# Editing a minibinder against a bacterial GIY-YIG domain-containing protein

A tryptophan, set in a loop near the C-terminal end of the chain, marked the binding site on this target, a bacterial GIY-YIG domain-containing protein. The site also included a leucine-bearing strand, a proline just beyond it and several glutamates.

Target sequence: MKSPCVYILSSKTKVLYIGVTSDLEARLWQHKQKKIPGFTTKYDITTLVHLELLPDMMQAIAREKQLKGWVRAKKIALILEHNPHWEDLSESWYRNSIIIPRDPSTSSG

Starting binder: EKLSKKEQESMRKFSRKIQRRYERLFERIARRAKLGSAERRRAKRIMRRIMAIMRKTAEAFFRKQVLERRRKRRKKRRQ

Structure prediction before any mutation:
């Protein structure tokens, strides 16, 4: 596992989704490309508003369950504590590949 | 319940470890996305706010682990 973490995605209307992954970069790309069927695709929930790295997936899953148990106001308070302007924390991560995946390798070999 | 001075120092070391993991992740992403200098500066401002979140969650995680170990030790001794 590369980077166990818990994350919170938001729609434009602040509908929240809490997820867990070992590879945030790949998972978030899938959300932004609407390749994960279900809730986030249905409601266009792709803005990364909160992120926590944890030591392993067991701890990340435990944290995810804790956050899912919080009322909406408590989740919003957590987000606003360090992201008061509701910015997409991944804004620059996919600038050159948001629409079409690219092969980052250009070397002949 | 309060952490000892030694436990507090260990907590800070743990927190720095998690923060360094995020820094390495950020640099990998910035390189892959081929960010220019202006984009890198903007992303660094965002990174600093994420680092504050990471520090808080890493410290909370460490405290939980210490208290869980103490609880298990007390349970064993009570027997």
């Amino acid at each position: 596992m590369k980077s166990p973490c818990v994350y919170i995605l938001s729609s434009k209307t602040k509908v929240l989704y809490i997820g867990v992954t070992s590879d945030l970069e790949a998972r978030l790309w899938q959300h932004k490309q609407k390749k994960i069927p279900g809730f986030t695709t249905k409601y266009d929930i792709t803005t990364l508003v909160h992120l926590e790295l944890l030591p392993d997936m067991m701890q990340a899953i435990a944290r995810e369950k804790q956050l899912k148990g919080w009322v909406r106001a408590k989740k919003i308070a957590l987000i606003l504590e360090h992201n008061p302007h509701w910015e997409d924390l991944s804004e620059s991560w996919y600038r050159n590949s948001i629409i079409i995946p690219r092969d980052p390798s250009t070397s002949s070999g | 319940e309060k952490l000892s001075k030694k436990e507090q120092e260990s907590m800070r070391k743990f927190s720095r470890k998690i923060q360094r993991r995020y820094e390495r992740l950020f640099e990998r992403i910035a390189r892959r996305a081929k960010l220019g200098s202006a984009e890198r500066r903007r992303a660094k401002r965002i990174m600093r706010r994420i680092m504050a979140i990471m520090r808080k969650t890493a410290e909370a995680f460490f405290r939980k682990q210490v208290l869980e170990r103490r609880r298990k030790r007390r349970k064993k001794r009570r027997q």

Every structure and binding outcome here came from computation, and nothing was measured.

The 79-residue binder met the target with two helices. From the first, Phe14 lay against target Pro55, Tyr22 against target Leu51 and Leu53, and Ile29 against target Glu25 and Trp93. The second covered target Leu89, His82 and the strand from His50 to Leu53. Each variant was compared with the best design so far, called the reference.

## 1. Positions 28 and 52

Changing arginine 28 to threonine and alanine 52 to glutamine was predicted to impair binding. Binder Arg28, in the first helix, had no consistent partner, and Ala52, in the second, only grazed target His82. The variant could not be placed reliably on the target, and neither edit could be blamed separately.

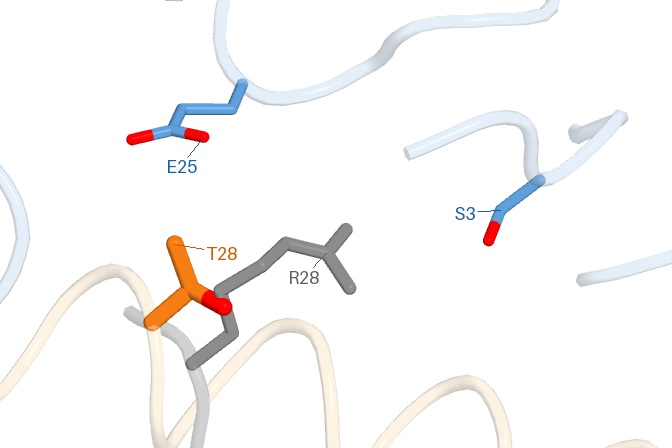
Arginine 28 to threonine near target Ser3 and Glu25, with the old side chain gray, the new one orange and target residues blue. Only one of the repeated predictions is pictured each time, with dashes for its possible hydrogen bonds; the text counts only contacts that most of the models share.

## 2. Position 57

Threonine 57 to serine left predicted binding about the same and was not kept. With one methyl group fewer, this second-helix residue no longer rested on target Glu52. The binder shifted and lost some other packing, while its Arg21 reached target Pro55.

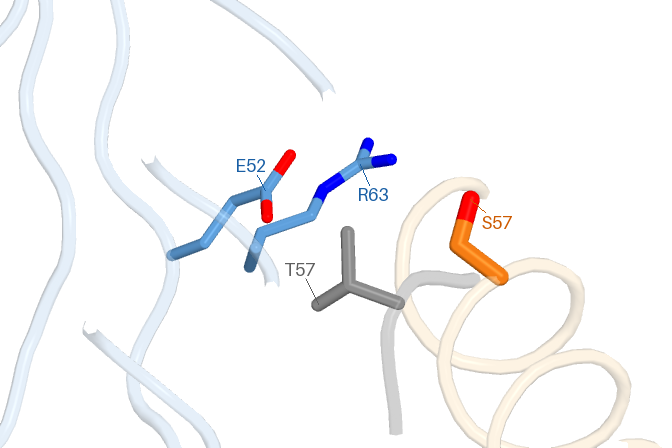
Threonine 57 to serine, beside target Glu52 and Arg63.

## 3. Position 21

Arginine 21 to aspartate was expected to make little difference. The first-helix arginine had lain along target Leu53 and hydrogen-bonded to the backbone of target Leu54, whereas the shorter aspartate only brushed target Met1 and Leu53. Those contacts seemed dispensable here, although the reference retained arginine.

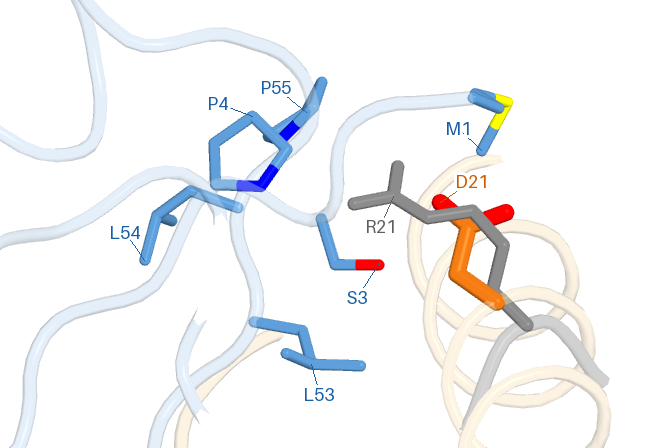
Arginine 21 to aspartate, with target Met1, Leu53, Leu54 and Pro55.

## 4. Position 54

Predicted binding hardly moved on changing methionine 54 to tyrosine, and the reference stood. From the second helix, methionine had pressed against target Leu51 and Leu53, but the more rigid ring found no lasting partner. Elsewhere, binder Arg42 gained a salt bridge to target Glu87.

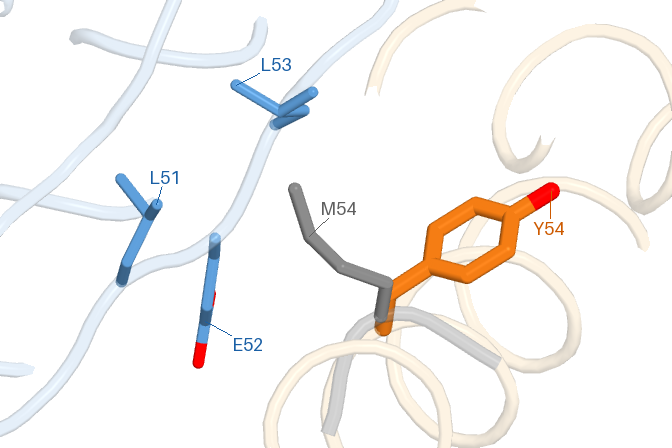
Methionine 54 to tyrosine, by target Leu51, Glu52 and Leu53.

## 5. Position 43

Alanine 43 to leucine was predicted to improve binding and entered the reference. Both side chains made only glancing contact from the second helix, alanine with target Ser92 and leucine with target Leu89 and Trp93. The binder shifted, however: its Tyr22 gained a hydrogen bond to the backbone of target Leu51 and its Arg21 met target Pro55, while its Arg49 lost a salt bridge to target Glu87. The larger side chain may have acted by reseating the helices.

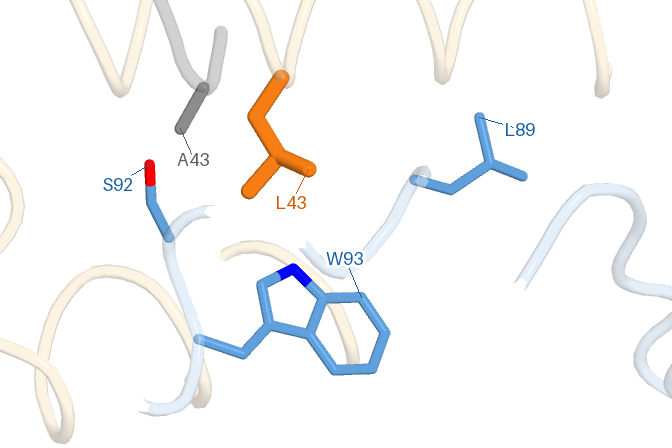
Alanine 43 to leucine, near target Leu89, Ser92 and Trp93.

## 6. Position 29

Isoleucine 29 to threonine was expected to hurt and was dropped. This first-helix residue still touched target Trp93 but no longer target Glu25. The binder also moved, and its Arg21 lost hydrogen bonds to the backbone of target Leu54 and Pro55. A smaller, more polar side chain probably made a poorer support beside the tryptophan.

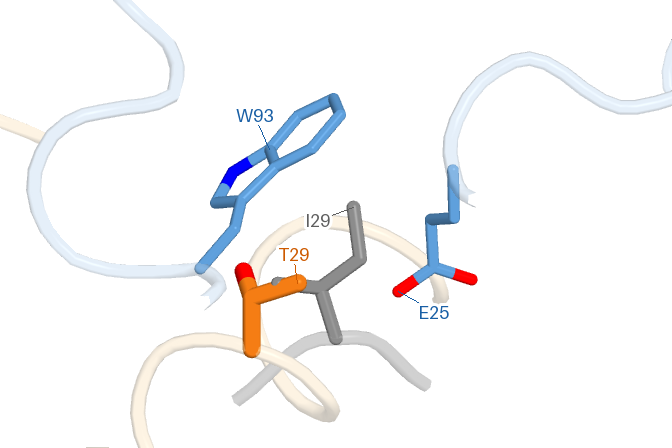
Isoleucine 29 to threonine, with target Glu25 and Trp93.

## 7. Position 53

Changing isoleucine 53 to glutamate was predicted to impair binding severely. The second-helix isoleucine had nestled against target Glu81 and His82, and without it no dependable bound arrangement emerged. The likely cost was replacing a nonpolar contact with a negative charge beside a target glutamate. Isoleucine stayed.

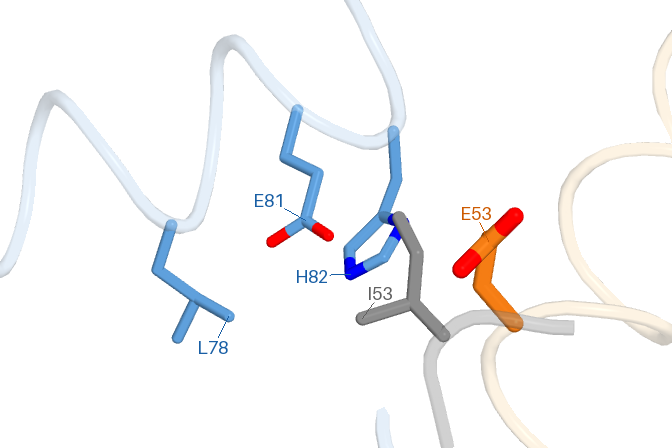
Isoleucine 53 to glutamate, next to target Leu78, Glu81 and His82.

## 8. Position 54

Methionine 54 to serine was expected to help and was carried forward with binder Leu43. Methionine had by now settled against target His50 and Glu52. Serine kept the latter contact and added a hydrogen bond to the backbone of target Leu53, while binder Ile50 and Ile53 gained packing on the same strand. A small hydroxyl-bearing residue could apparently approach the backbone in a way that the bulky tyrosine had not.

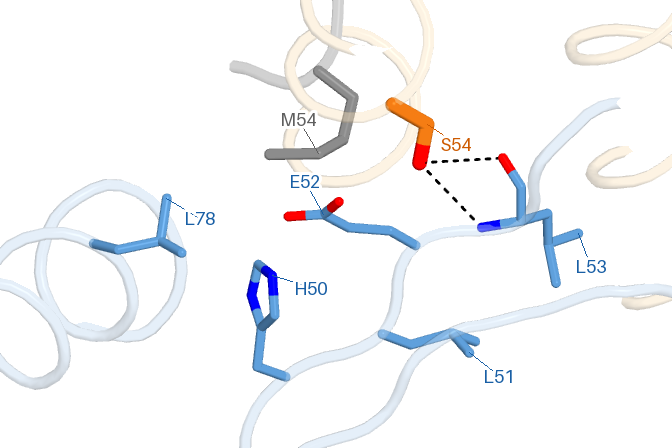
Methionine 54 to serine, along target His50, Leu51, Glu52 and Leu53.

## 9. Position 33

Alanine 33 to histidine was expected to hurt greatly and was discarded. At the end of the first helix, alanine had skimmed the target loop around Trp93. Histidine lay against target Trp93 and Tyr94 and hydrogen-bonded to target Glu25 and the tryptophan's backbone. These added contacts did not explain the loss.

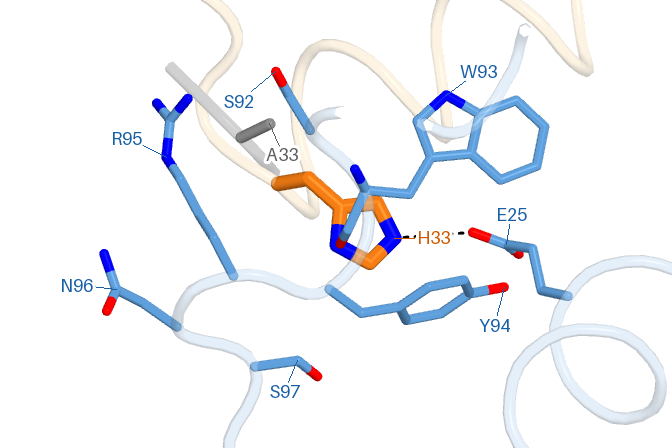
Alanine 33 to histidine, with target Glu25 and Ser92 through Ser97.

## 10. Position 22

Tyrosine 22 to phenylalanine had no clear effect on predicted binding and was not adopted. Removing the hydroxyl cost this first-helix residue its hydrogen bond to the backbone of target Leu53. The ring still covered that leucine, suggesting that packing was its more important role.

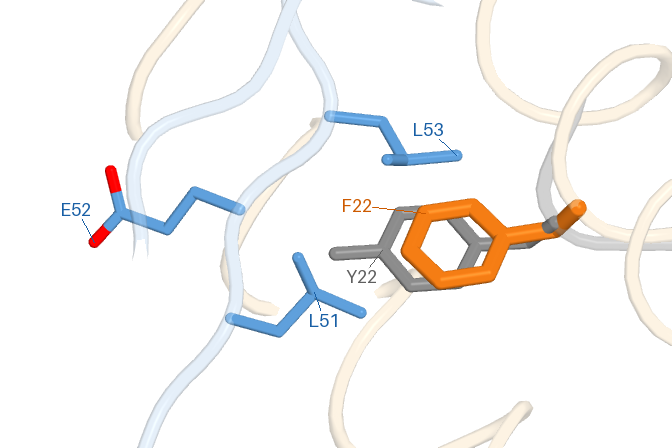
Tyrosine 22 to phenylalanine, beside target Leu51, Glu52 and Leu53.

## 11. Positions 34 and 35

Together, lysine 34 to leucine and leucine 35 to tyrosine were predicted to impair binding, and neither was kept. Both lay in the loop between the binder's helices. Leu34 grazed target Arg95 and Asn96, where lysine had made no lasting contact. Tyr35 rested on target Ser92, which leucine had only brushed. Nothing in these contacts accounted for the decline or singled out one edit.

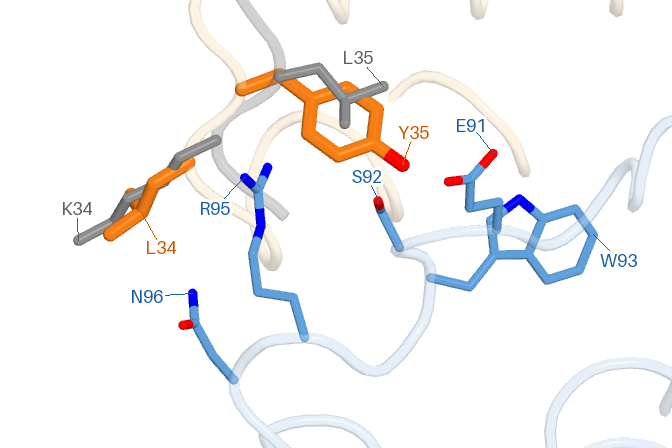
Lysine 34 to leucine and leucine 35 to tyrosine, near target Ser92, Arg95 and Asn96.

## 12. Positions 33 and 50

Alanine 33 to glutamine, paired with isoleucine 50 to glutamine, was predicted to improve binding, and both joined the reference. Where alanine had made only light contact, binder Gln33 lay against target Trp93 and Tyr94 and hydrogen-bonded to the backbone of target Trp93 and Arg95. In the second helix, Gln50 preserved isoleucine's packing with target Leu51 and Leu89 and added a hydrogen bond to the former's backbone.

Glutamine carries an amide on a flexible hydrocarbon stem, which may have suited places where exposed backbone bordered nonpolar side chains. Neither edit was tried alone, so the credit belonged to the pair.

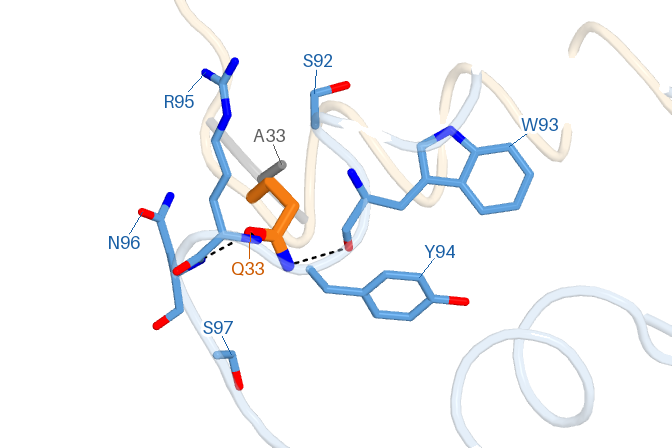
Alanine 33 to glutamine, by target Trp93, Tyr94 and Arg95.

## 13. Position 14

Phenylalanine 14 to tyrosine was expected neither to help nor to hurt, so phenylalanine remained. Either ring reached from the first helix to cover target Pro55, a common pairing of aromatic and proline rings. The hydroxyl added no contact.

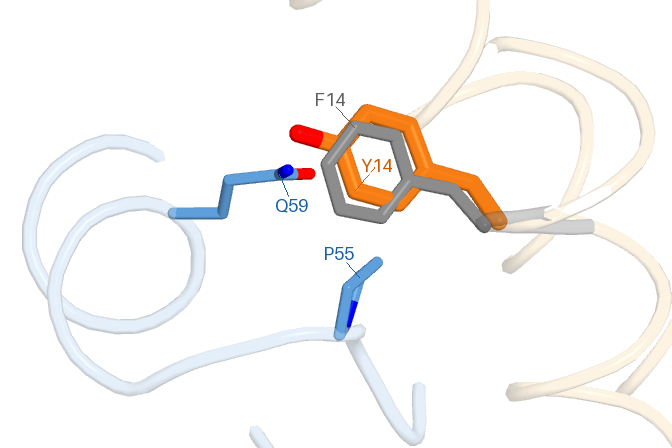
Phenylalanine 14 to tyrosine, with target Pro55 and Gln59.

## 14. Position 22

Tried on the updated reference, tyrosine 22 to phenylalanine again left predicted binding essentially unchanged. This time it removed hydrogen bonds to the backbone of both target Leu51 and Leu53, while the ring stayed against the latter. Tyrosine was retained, but its hydroxyl again appeared optional.

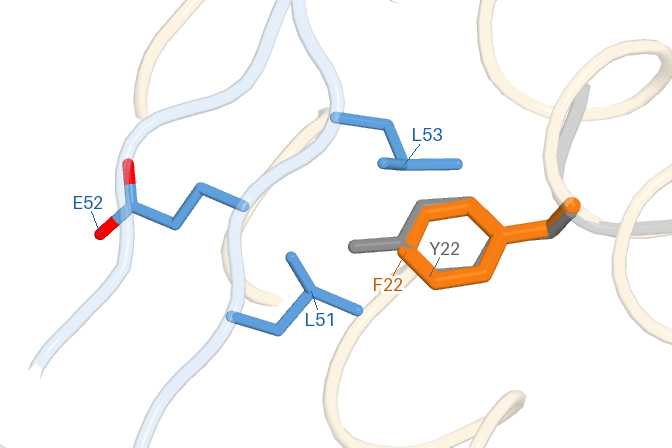
Tyrosine 22 to phenylalanine, along target Leu51, Glu52 and Leu53.

## 15. Positions 2 and 11

Lysine 2 to arginine with methionine 11 to glutamine was predicted to be neutral, and the pair was set aside. These positions, in the binder's opening loop and first helix, had no persistent contact with the target before or after.

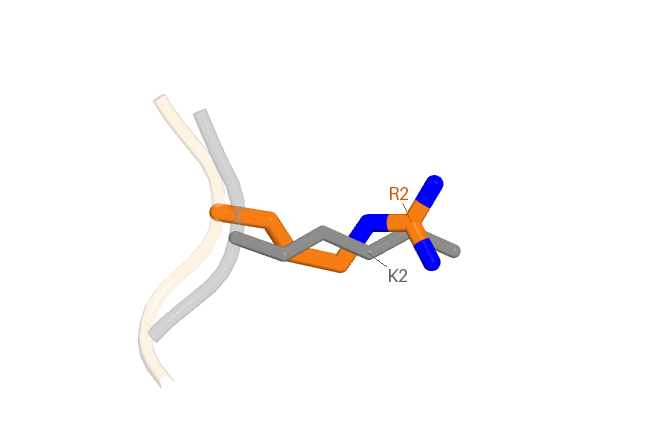
Lysine 2 to arginine, with no target residue close enough to be drawn.

## 16. Position 49

Little change in binding was expected from arginine 49 to lysine, and arginine stayed. Both long, positively charged side chains leaned from the second helix onto target His82, so the guanidinium group seemed unnecessary there.

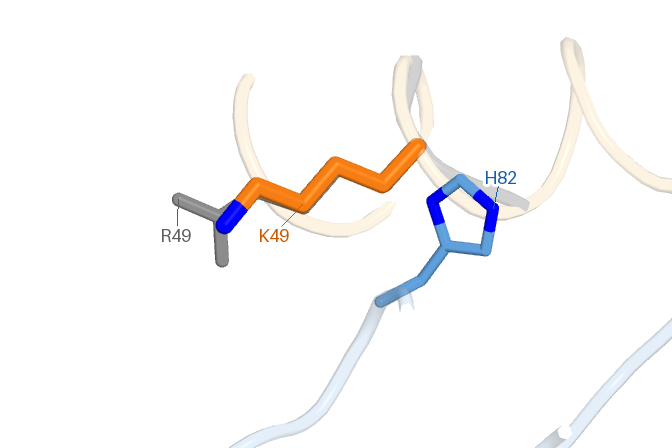
Arginine 49 to lysine, next to target His82.

## 17. Positions 33 and 53

Glutamine 33 to lysine and isoleucine 53 to leucine were together predicted to impair binding sharply, and both were rejected. Binder Lys33 held on to target Trp93 and gained a hydrogen bond from its own backbone to target Asn96, but lost glutamine's contacts with target Tyr94 and Arg95. Binder Leu53 kept isoleucine's contacts with target His50, Glu52 and His82 and added target Leu78. A positive charge near target Arg95 may have been unfavorable, but leucine's different branching could also have contributed.

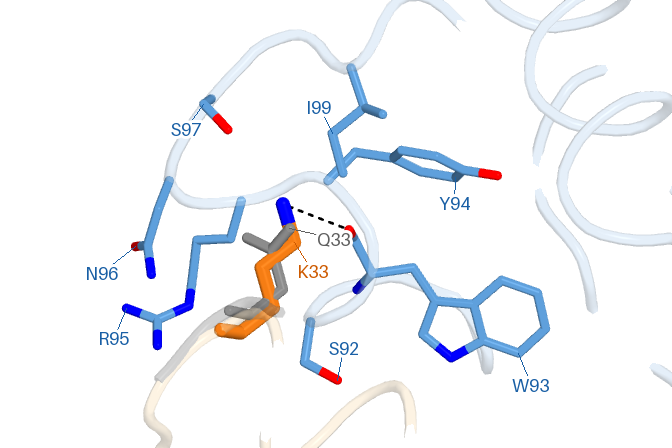
Glutamine 33 to lysine, near target Trp93, Tyr94, Arg95 and Asn96.

## The final design

The best design was variant 12, predicted to bind far better than the starting binder, with a confidently modelled interface. It carried alanine 33 to glutamine, alanine 43 to leucine, isoleucine 50 to glutamine and methionine 54 to serine.

Final sequence: EKLSKKEQESMRKFSRKIQRRYERLFERIARRQKLGSAERRRLKRIMRRQMAISRKTAEAFFRKQVLERRRKRRKKRRQ

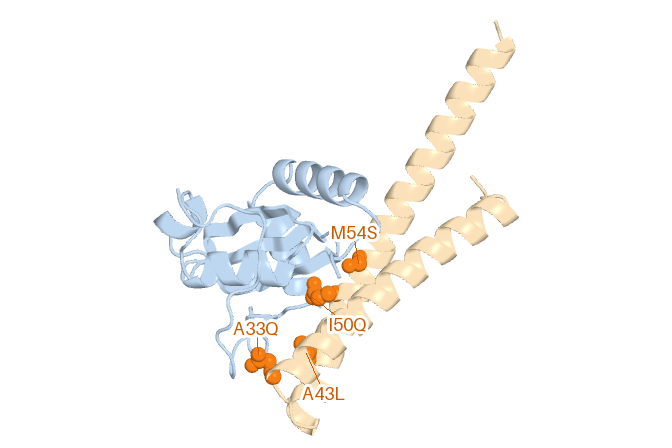
The final complex, with the target pale blue, the binder pale orange and side chains that differ from the start as orange spheres.

## What the target wanted from a binder

The predictions favored nonpolar packing combined with hydrogen bonds to the target's exposed backbone. On the first helix, this meant an aromatic ring at position 14 for target Pro55, another at 22 for target Leu53, and isoleucine at 29 for target Trp93. Phenylalanine and tyrosine served about equally at both aromatic positions. On the second helix, it meant leucine rather than alanine at 43, isoleucine at 53 against target His82, and a small serine at 54 reaching the strand backbone. Glutamines at binder positions 33 and 50 were favored as a pair, engaging the tryptophan loop and the strand.

Around this core, binder Arg28 and Arg32 formed modelled salt bridges with target Glu25, binder Arg42 with target Glu87 and Glu91, and binder Glu39 with target Arg95, though none was edited alone.

The predictions argued most strongly against glutamate at binder position 53, histidine at 33, and lysine at 33 combined with leucine at 53. They also disfavored threonine at 29 and the paired edits tried at 28 and 52 and at 34 and 35. Beside the tryptophan loop especially, extra contacts did not guarantee better predicted binding.